Mutating a minibinder against a Campylobacterota DUF3971 domain-containing protein

Target, from the DUF3971 domain-containing protein: MVNFVKKGNYIAIDALRIHDRMLHPLINFSGLQKGRYTIKISGTPGKSMKGEILLEGGILKSFKAYNKTRKFIKNNKELAQIQDPGFTAKGFKIREGKITYRIIKNRVIFDSVYIKGDTATIVGKGELNIKTKKLNINLAIQTVRKLGKIVGSLPVLGYILMGEDNSITFGLKITGTLDDPKVKTSAAKEILLLPFDLIKRTLQSPAHIINTEKKKKKIKVPVIEEITIPKNKVAP

Starting binder, 80 residues: DDDDDEDLAKLFRLVIIFLMSKDSEKAFRDLRDGNPRPPTNSIDADLLRLMRRVEERLGVRIELSQDDDVISIEIEFPDE

Structure prediction before any mutation:
């Protein structure tokens, strides 16, 4: 179900557990595939919009920043000693997630990114400029260290954190542009600034987004007798 | 299937364009009441044609409603 609501210059879009094929045109991004997505987007187009996307299953893949991140992790000597976080050519498999963002003029601000996969959890924030295509995204990727593989000490590295629960967290920073992204490790200090506390909130009330009932005045779509060739202009 | 994806993308874009127009409240009332027919070369006509095609081909249900100055368009997909 997708619902579009307008009041004055304010628009709200609510989508309930939609396919990726319906998601892609709504958010103009195709890197989330084969999952179910619950969306809440609202605001005043041209001034400010905010959005929230819940992820239920699916795969994260097939965009340049993903491919660069996968290759960076595969080719980094220190990260290769850590258990595979699940960034494969077939994609990062998603169990659940939540992404919140705002759009202000030409800036997409990712207030929080949370994506839990089979072998790792991604937490992040950052921004994208739609006009210049510039990226600035910070990620923390948490995976479980295998005790048998890391019986000795790992070298202390400024971008790897080890938790008390045998978890290993490493930081990545994605810069450059959408067309030519650059990936490097993040300092441990920058990892600690990411919104880890939002992970608990992602599990709150997917049903709270789902259970919206409004007035049900059912109006059939009228039949148009004559059809013209539509103009192919794309404008938000 | 590829044609279906293109039609959905176009439908969502046309819905947004329609809702952003200055005449959307009047156009929506005319759509709701079935009076009068929109011009054949308008966004309203393109939207209605695409809605009908998507309803017929994809088995979706499209519901239009208005409560005072609040306009809503709901698209419900078949059960899975």
């Amino acid at each position: 179900m997708v619902n579009f609501v307008k009041k004055g210059n304010y628009i709200a879009i609510d989508a309930l557990r939609i396919h990726d094929r319906m998601l892609h045109p709504l958010i103009n991004f195709s890197g989330l595939q084969k999952g179910r997505y619950t969306i809440k987007i609202s605001g005043t187009p041209g001034k400010s919009m905010k959005g929230e996307i819940l992820l239920e299953g699916g795969i994260l893949k097939s965009f340049k920043a993903y491919n660069k991140t996968r290759k960076f992790i595969k080719n980094n000597k220190e990260l290769a000693q850590i258990q595979d976080p699940g960034f494969t050519a077939k994609g990062f498999k998603i169990r659940e997630g939540k992404i919140t963002y705002r759009i202000i003029k030409n800036r997409v601000i990712f207030d929080s990114v949370y994506i839990k996969g089979d072998t790792a959890t991604i937490v992040g924030k950052g921004e994208l400029n739609i006009k210049t295509k510039k990226l600035n995204i910070n990620l923390a990727i948490q995976t479980v260290r295998k005790l048998g593989k890391i019986v000795g000490s790992l070298p202390v590295l400024g971008y790897i954190l080890m938790g008390e629960d045998n978890s290993i967290t490493f930081g990545l920073k994605i810069t450059g542009t959408l067309d030519d992204p650059k990936v490097k490790t993040s300092a441990a200090k920058e990892i600690l600034l990411l919104p880890f506390d939002l992970i608990k909130r992602t599990l709150q009330s997917p049903a709270h987004i789902i259970n919206t009932e409004k007035k049900k005045k059912k109006i059939k779509v009228p039949v148009i007798e004559e059809i013209t060739i539509p103009k192919n202009k794309v404008a938000p | 299937d590829d044609d279906d994806d293109e039609d959905l993308a176009k439908l969502f874009r046309l819905v947004i364009i329609f809702l952003m127009s200055k005449d959307s409240e009047k156009a929506f009332r005319d759509l709701r009441d079935g009076n009068p027919r929109p011009p054949t070369n308008s966004i309203d006509a393109d939207l209605l044609r695409l809605m009908r095609r998507v309803e017929e081909r994809l088995g979706v249900r499209i519901e239009l409603s208005q409560d005072d100055d609040v306009i809503s368009i709901e698209i419900e997909f078949p059960d899975e």

The binder's strand 2 pairs with the target's first strand at V2, F4 and K6, while its helix 1 covers target F4, P25 and L26. Its helices 2 and 3 and strand 1 meet the target's C-terminal tail. Below, target residues are labelled as such; all others belong to the binder.

Every structure and binding effect here is computed, not measured. Each variant is made from and compared with the working design, initially the starting binder.

1. I62, in strand 1, rests on target V221, and the terminal E80 grazes target H19. Is binding diminished in the I62L+E80G variant? Result: Yes, predicted binding is diminished. L62 loses its contact, G80 only brushes target M1, and other tail contacts lapse. Leucine's different branching may fit poorly, though neither mutation is tested alone.

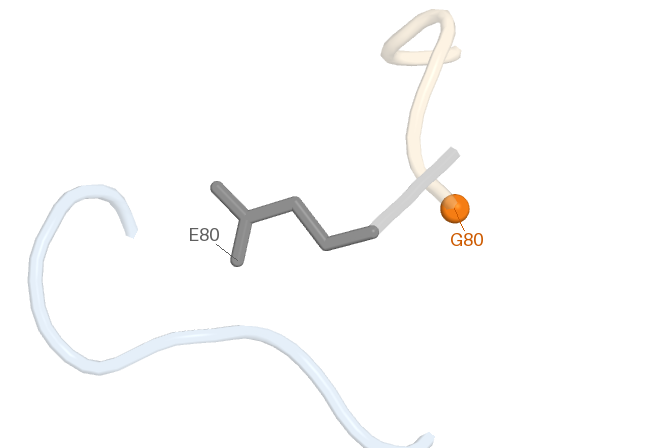
E80G, with the old binder laid onto the new pose and no target residue near enough to draw; close-ups show old side chains gray, new ones orange and target residues blue. Only one of the repeated predictions is pictured each time, with dashes for its possible hydrogen bonds; the discussion ignores those that don't recur across predictions.

2. V70, in strand 2, lies against target K7, and I62 against target V221. Is I62M+V70W deleterious to binding? Result: Yes, it is predicted to be deleterious. W70 still meets target K7, but M62 makes no lasting contact. As with leucine, this suggests that isoleucine's shape matters beyond its hydrophobicity.

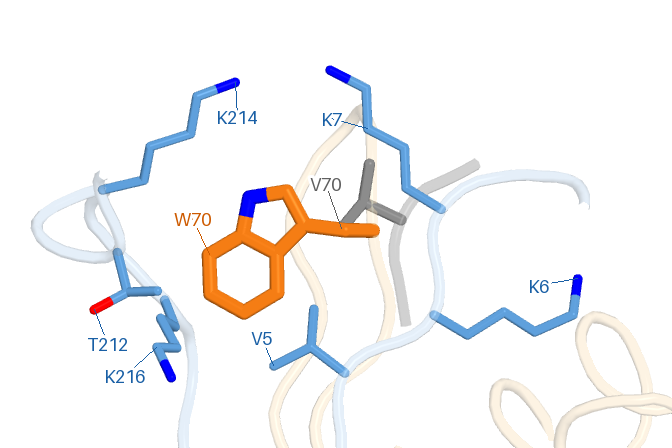
V70W with target V5, K6 and K7.

3. R32, in helix 2, contacts target I219, and R49, in helix 3, skims target I224. Does R32Q+R49L make the association less stable? Result: No, computed stability is about the same, and the variant is set aside. Q32 lies against target K217 and I219, while L49 has no steady partner. Neither arginine appears essential.

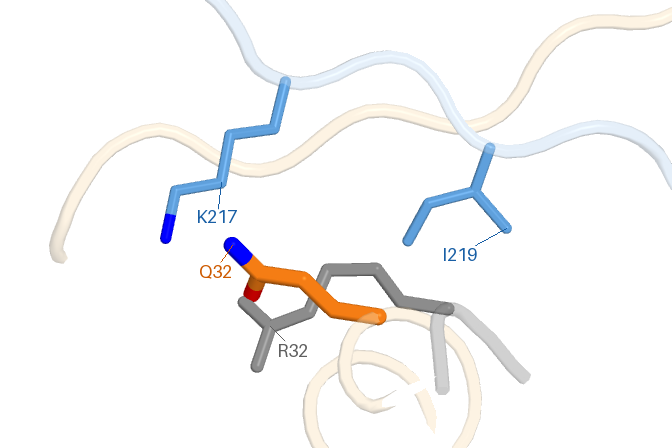
R32Q with target K217 and I219.

4. I16, in helix 1, touches target F4, and R52, in helix 3, grazes target V221 and I224. Briefly: I16V+R52D and binding? Result: No appreciable predicted effect, so the working design stands. The smaller V16 still reaches target F4, while D52 disengages. Packing on target I219, P222 and I224 lapses without evident cost, so it probably contributes little.

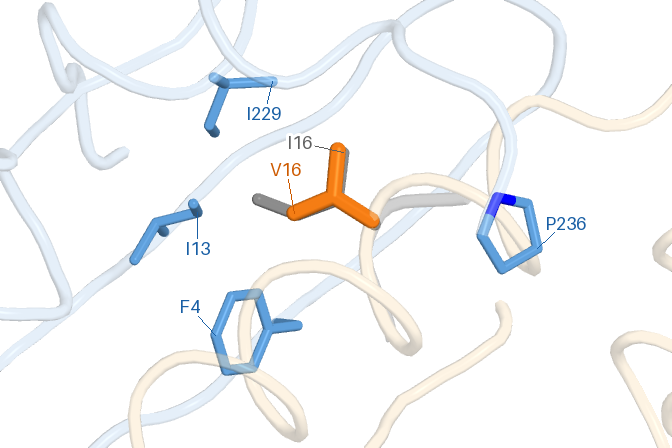
I16V with target F4, I13, I229 and P236.

5. D46, in helix 3, brushes target T228 and I229, and loop residue F77 sits on target M22. Does D46F+F77K represent an improvement? Result: No; modelled binding is neither better nor worse, and neither mutation is kept. Both positions lose contact, but a new salt bridge from D2 to target R21 may help compensate.

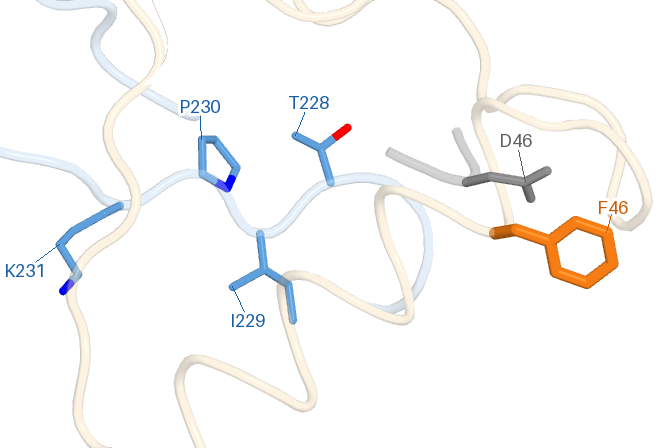
D46F with target T228, I229, P230 and K231.

6. A9, in helix 1, touches target P25; I75, in strand 2, pairs with the backbone of target V2 and contacts target F4. Does A9Q+I75M weaken or strengthen binding? Result: It strengthens predicted binding, and this becomes the working design. Those contacts persist, Q9 hydrogen-bonds to target N28, and S72 to target N3. Glutamine's polar reach or methionine's flexibility could be responsible.

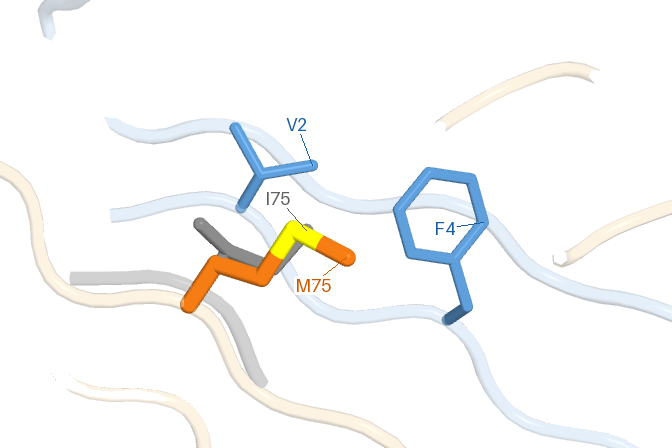
I75M with target V2 and F4, the old binder laid onto the new pose.

7. L19, in helix 1, holds target K6 through packing and a backbone hydrogen bond; E74, in strand 2, contacts target M1. Is binding diminished in the L19G+E74A variant? Result: Yes, greatly diminished in the prediction. Both small residues make only glancing contacts, and M75 leaves target F4. Lost packing is a likely cause, and glycine may also loosen the helix.

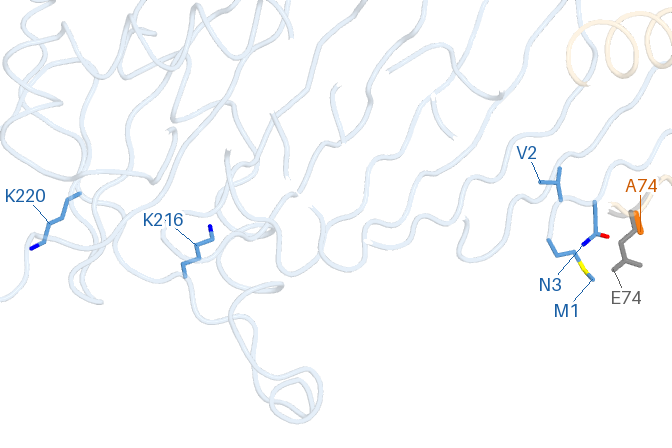
E74A with target M1, V2 and N3.

8. Loop residue D69 lies against target K7, and F77 now against target V2 and M22. Is D69R+F77L deleterious to binding? Result: Yes, it is computed to be deleterious. R69 merely skirts target K7, and L77 retains only target V2. Since F77K is tolerated in variant 5, repulsion between arginine and the target lysine seems the likelier cause.

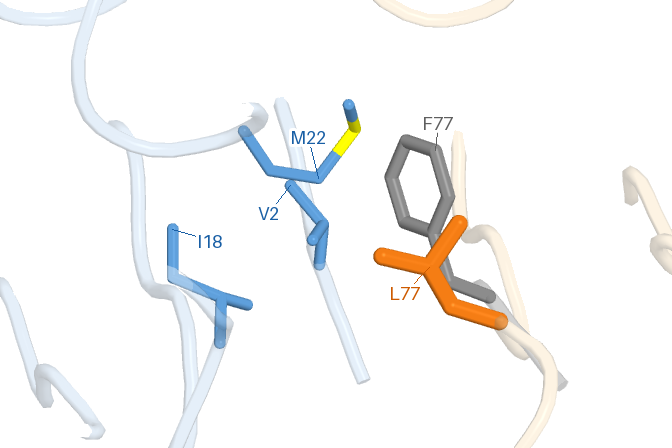
F77L with target V2, I18 and M22.

9. M75 pairs with target V2 and contacts target F4, while its neighbour E76 grazes target M1. Does M75R+E76D make the association less stable? Result: Yes, the modelled association becomes far less stable. Both positions disengage, and D69 replaces I71 as the backbone partner of target K6. A charge at this hydrophobic spot probably forces the strands out of register.

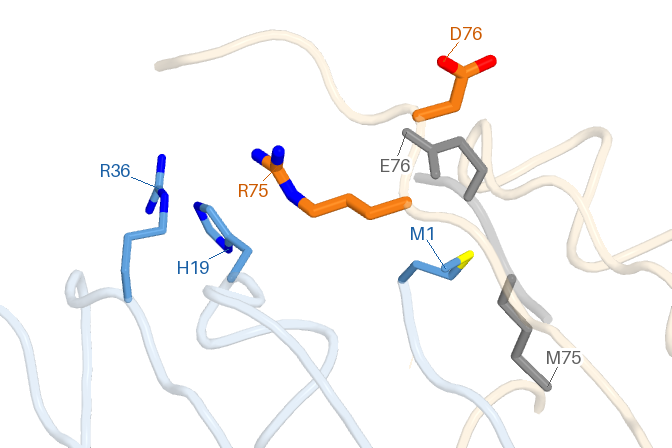
M75R+E76D with target M1, H19 and R36, the old binder laid onto the new pose.

10. D4, in helix 1, brushes target R21, and M75 sits by target V2 and F4. Briefly: D4T+M75H and binding? Result: It severely impairs predicted binding. No reliable arrangement of the complex emerges, so contacts cannot explain the loss. Histidine, like arginine, may be too polar for position 75.

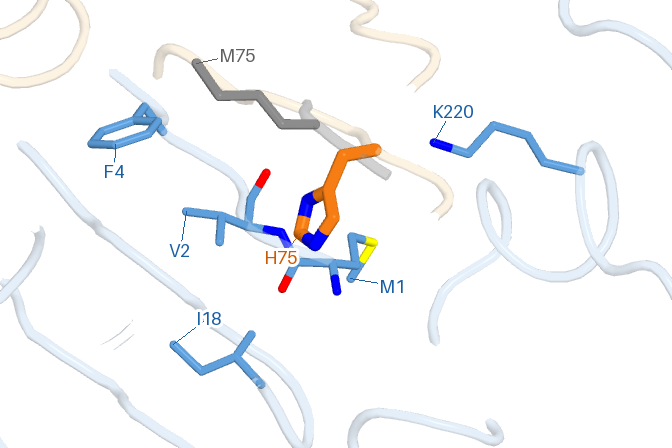
M75H with target M1, V2, F4 and I18, the variant laid onto the earlier design's pose.

11. In helix 1, D5 forms a salt bridge with target R21, and F12 nestles among target F4, P25 and L26. Does D5E+F12M represent an improvement? Result: No; expected binding is about equal, and the working design stays. E5 keeps the bridge, and M12 keeps the packing and adds target M22, although Q9 loses its bond to target N28. Conserving charge and hydrophobicity apparently suffices.

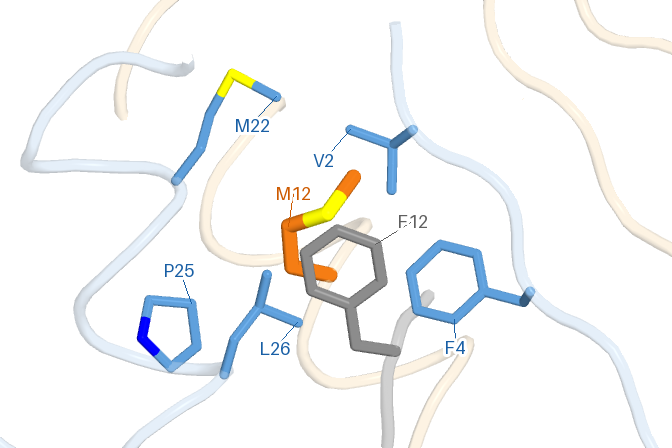
F12M with target V2, F4, M22, P25 and L26.

12. L8, in helix 1, rests on target P25, and F77 on target V2 and M22. Does L8K+F77L weaken or strengthen binding? Result: It sharply weakens predicted binding. The binder's placement is too uncertain to assign contacts. F77L also occurs in the less damaging variant 8, which casts suspicion on putting lysine against the target's nonpolar proline.

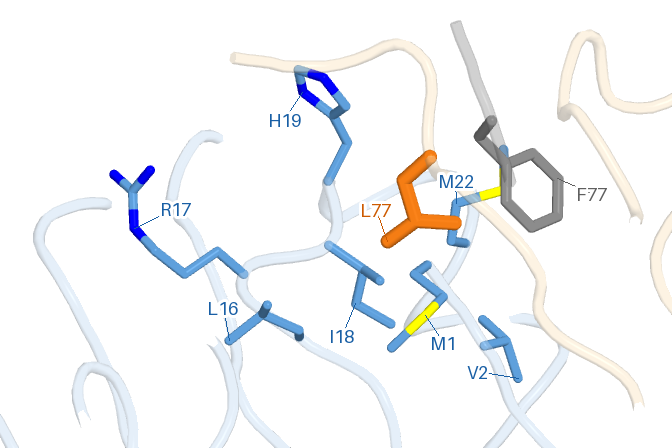
F77L with target V2, I18 and M22, the variant laid onto the earlier design's pose.

13. M20, in helix 1, touches target I11 and P45; E25, in helix 2, has no regular partner. Is binding diminished in the M20H+E25Q variant? Result: Yes, computed binding is diminished. H20 keeps target P45 but loses target I11, and Q25 remains unengaged. A flexible, nonpolar chain probably spans this patch better than a polar ring.

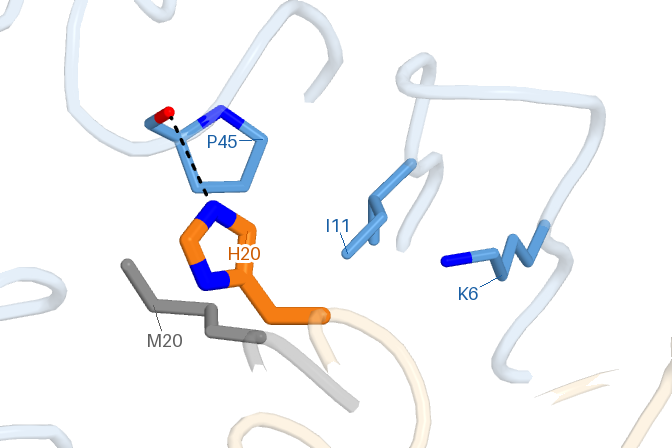
M20H with target K6, I11 and P45.

14. R61, in strand 1, skims target K220, and D69 contacts target K7. Is R61Y+D69G deleterious to binding? Result: Yes, deleterious in the model. Y61 finds no partner, and G69 hardly reaches the target. Together with variant 8, this suggests that aspartate suits the positive target K7, although neither variant isolates it.

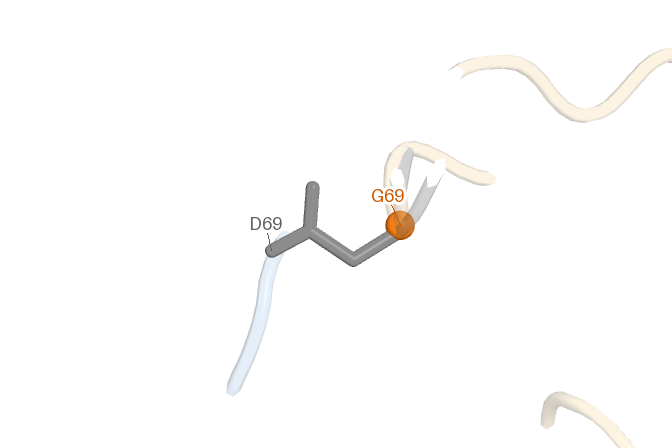
D69G, with the old binder laid onto the new pose and no target residue near enough to draw.

15. L64, in strand 1, has no lasting target contact, while M75 meets target V2 and F4. Does L64A+M75I make the association less stable? Result: Yes, predicted stability falls. A64 stays unengaged; I75 keeps the backbone pairing but misses target F4. Isoleucine does reach that ring in the starting binder, so shrinking L64 may share the blame.

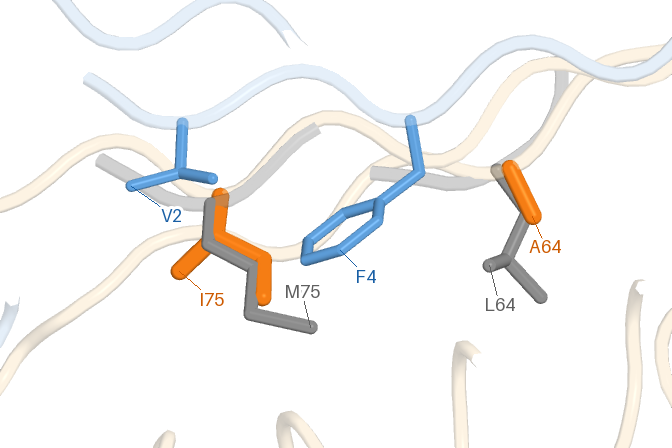
L64A+M75I with target V2 and F4.

16. F12 sits among target F4, P25 and L26, while R32 has no steady partner in the working design. Briefly: F12Y+R32L and binding? Result: It improves predicted binding, and both mutations are kept. Y12 preserves the packing and hydrogen-bonds to the backbone of target M22. L32 lies against target K217 and I219, and D33 gains a salt bridge to target K217. The added hydroxyl, the renewed hold on the tail, or both may account for the gain.

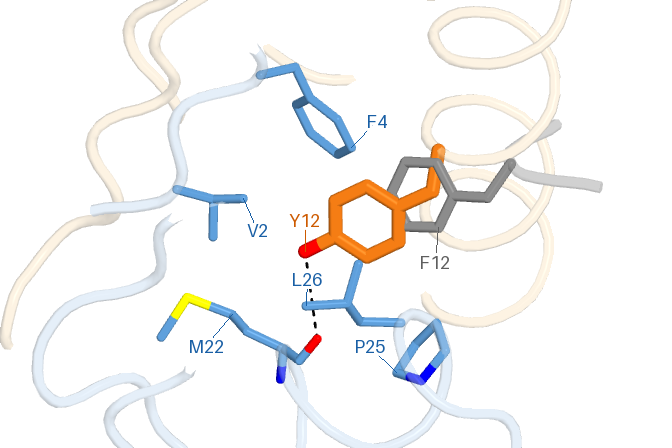
F12Y with target V2, F4, M22, P25 and L26.

The best design overall is variant 16, carrying A9Q+F12Y+R32L+I75M. It is predicted to bind far better than the starting binder, with a confidently modelled interface.

Final sequence: DDDDDEDLQKLYRLVIIFLMSKDSEKAFRDLLDGNPRPPTNSIDADLLRLMRRVEERLGVRIELSQDDDVISIEMEFPDE

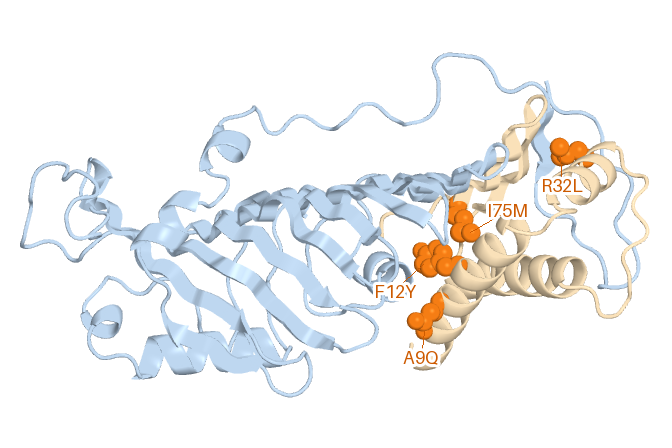
The final complex, with the target pale blue, the binder pale orange and side chains that differ from the start as orange spheres.

The predictions favor a binder that pairs backbones with the target's first strand, through positions 71, 73 and 75, and surrounds target F4 with nonpolar surface from positions 12, 15, 16 and 75. Because mutations come in pairs, individual preferences are inferences. Methionine looks best at 75, and position 12 accepts several large side chains, with tyrosine adding a hydrogen bond. Leucines at 8 and 19, methionine at 20 and aspartate at 69 appear worth keeping. Glutamine fits at 9, though its bond to target N28 is absent from the final model.

Along the target's tail, the favored design has isoleucine at 62, leucine at 32, and backbone pairing from positions 64 and 66 to target I219 and K217. The predictions argue against charged or polar residues at 8, 20 and 75, glycine at 19, leucine or methionine at 62, and giving up the aspartate beside target K7.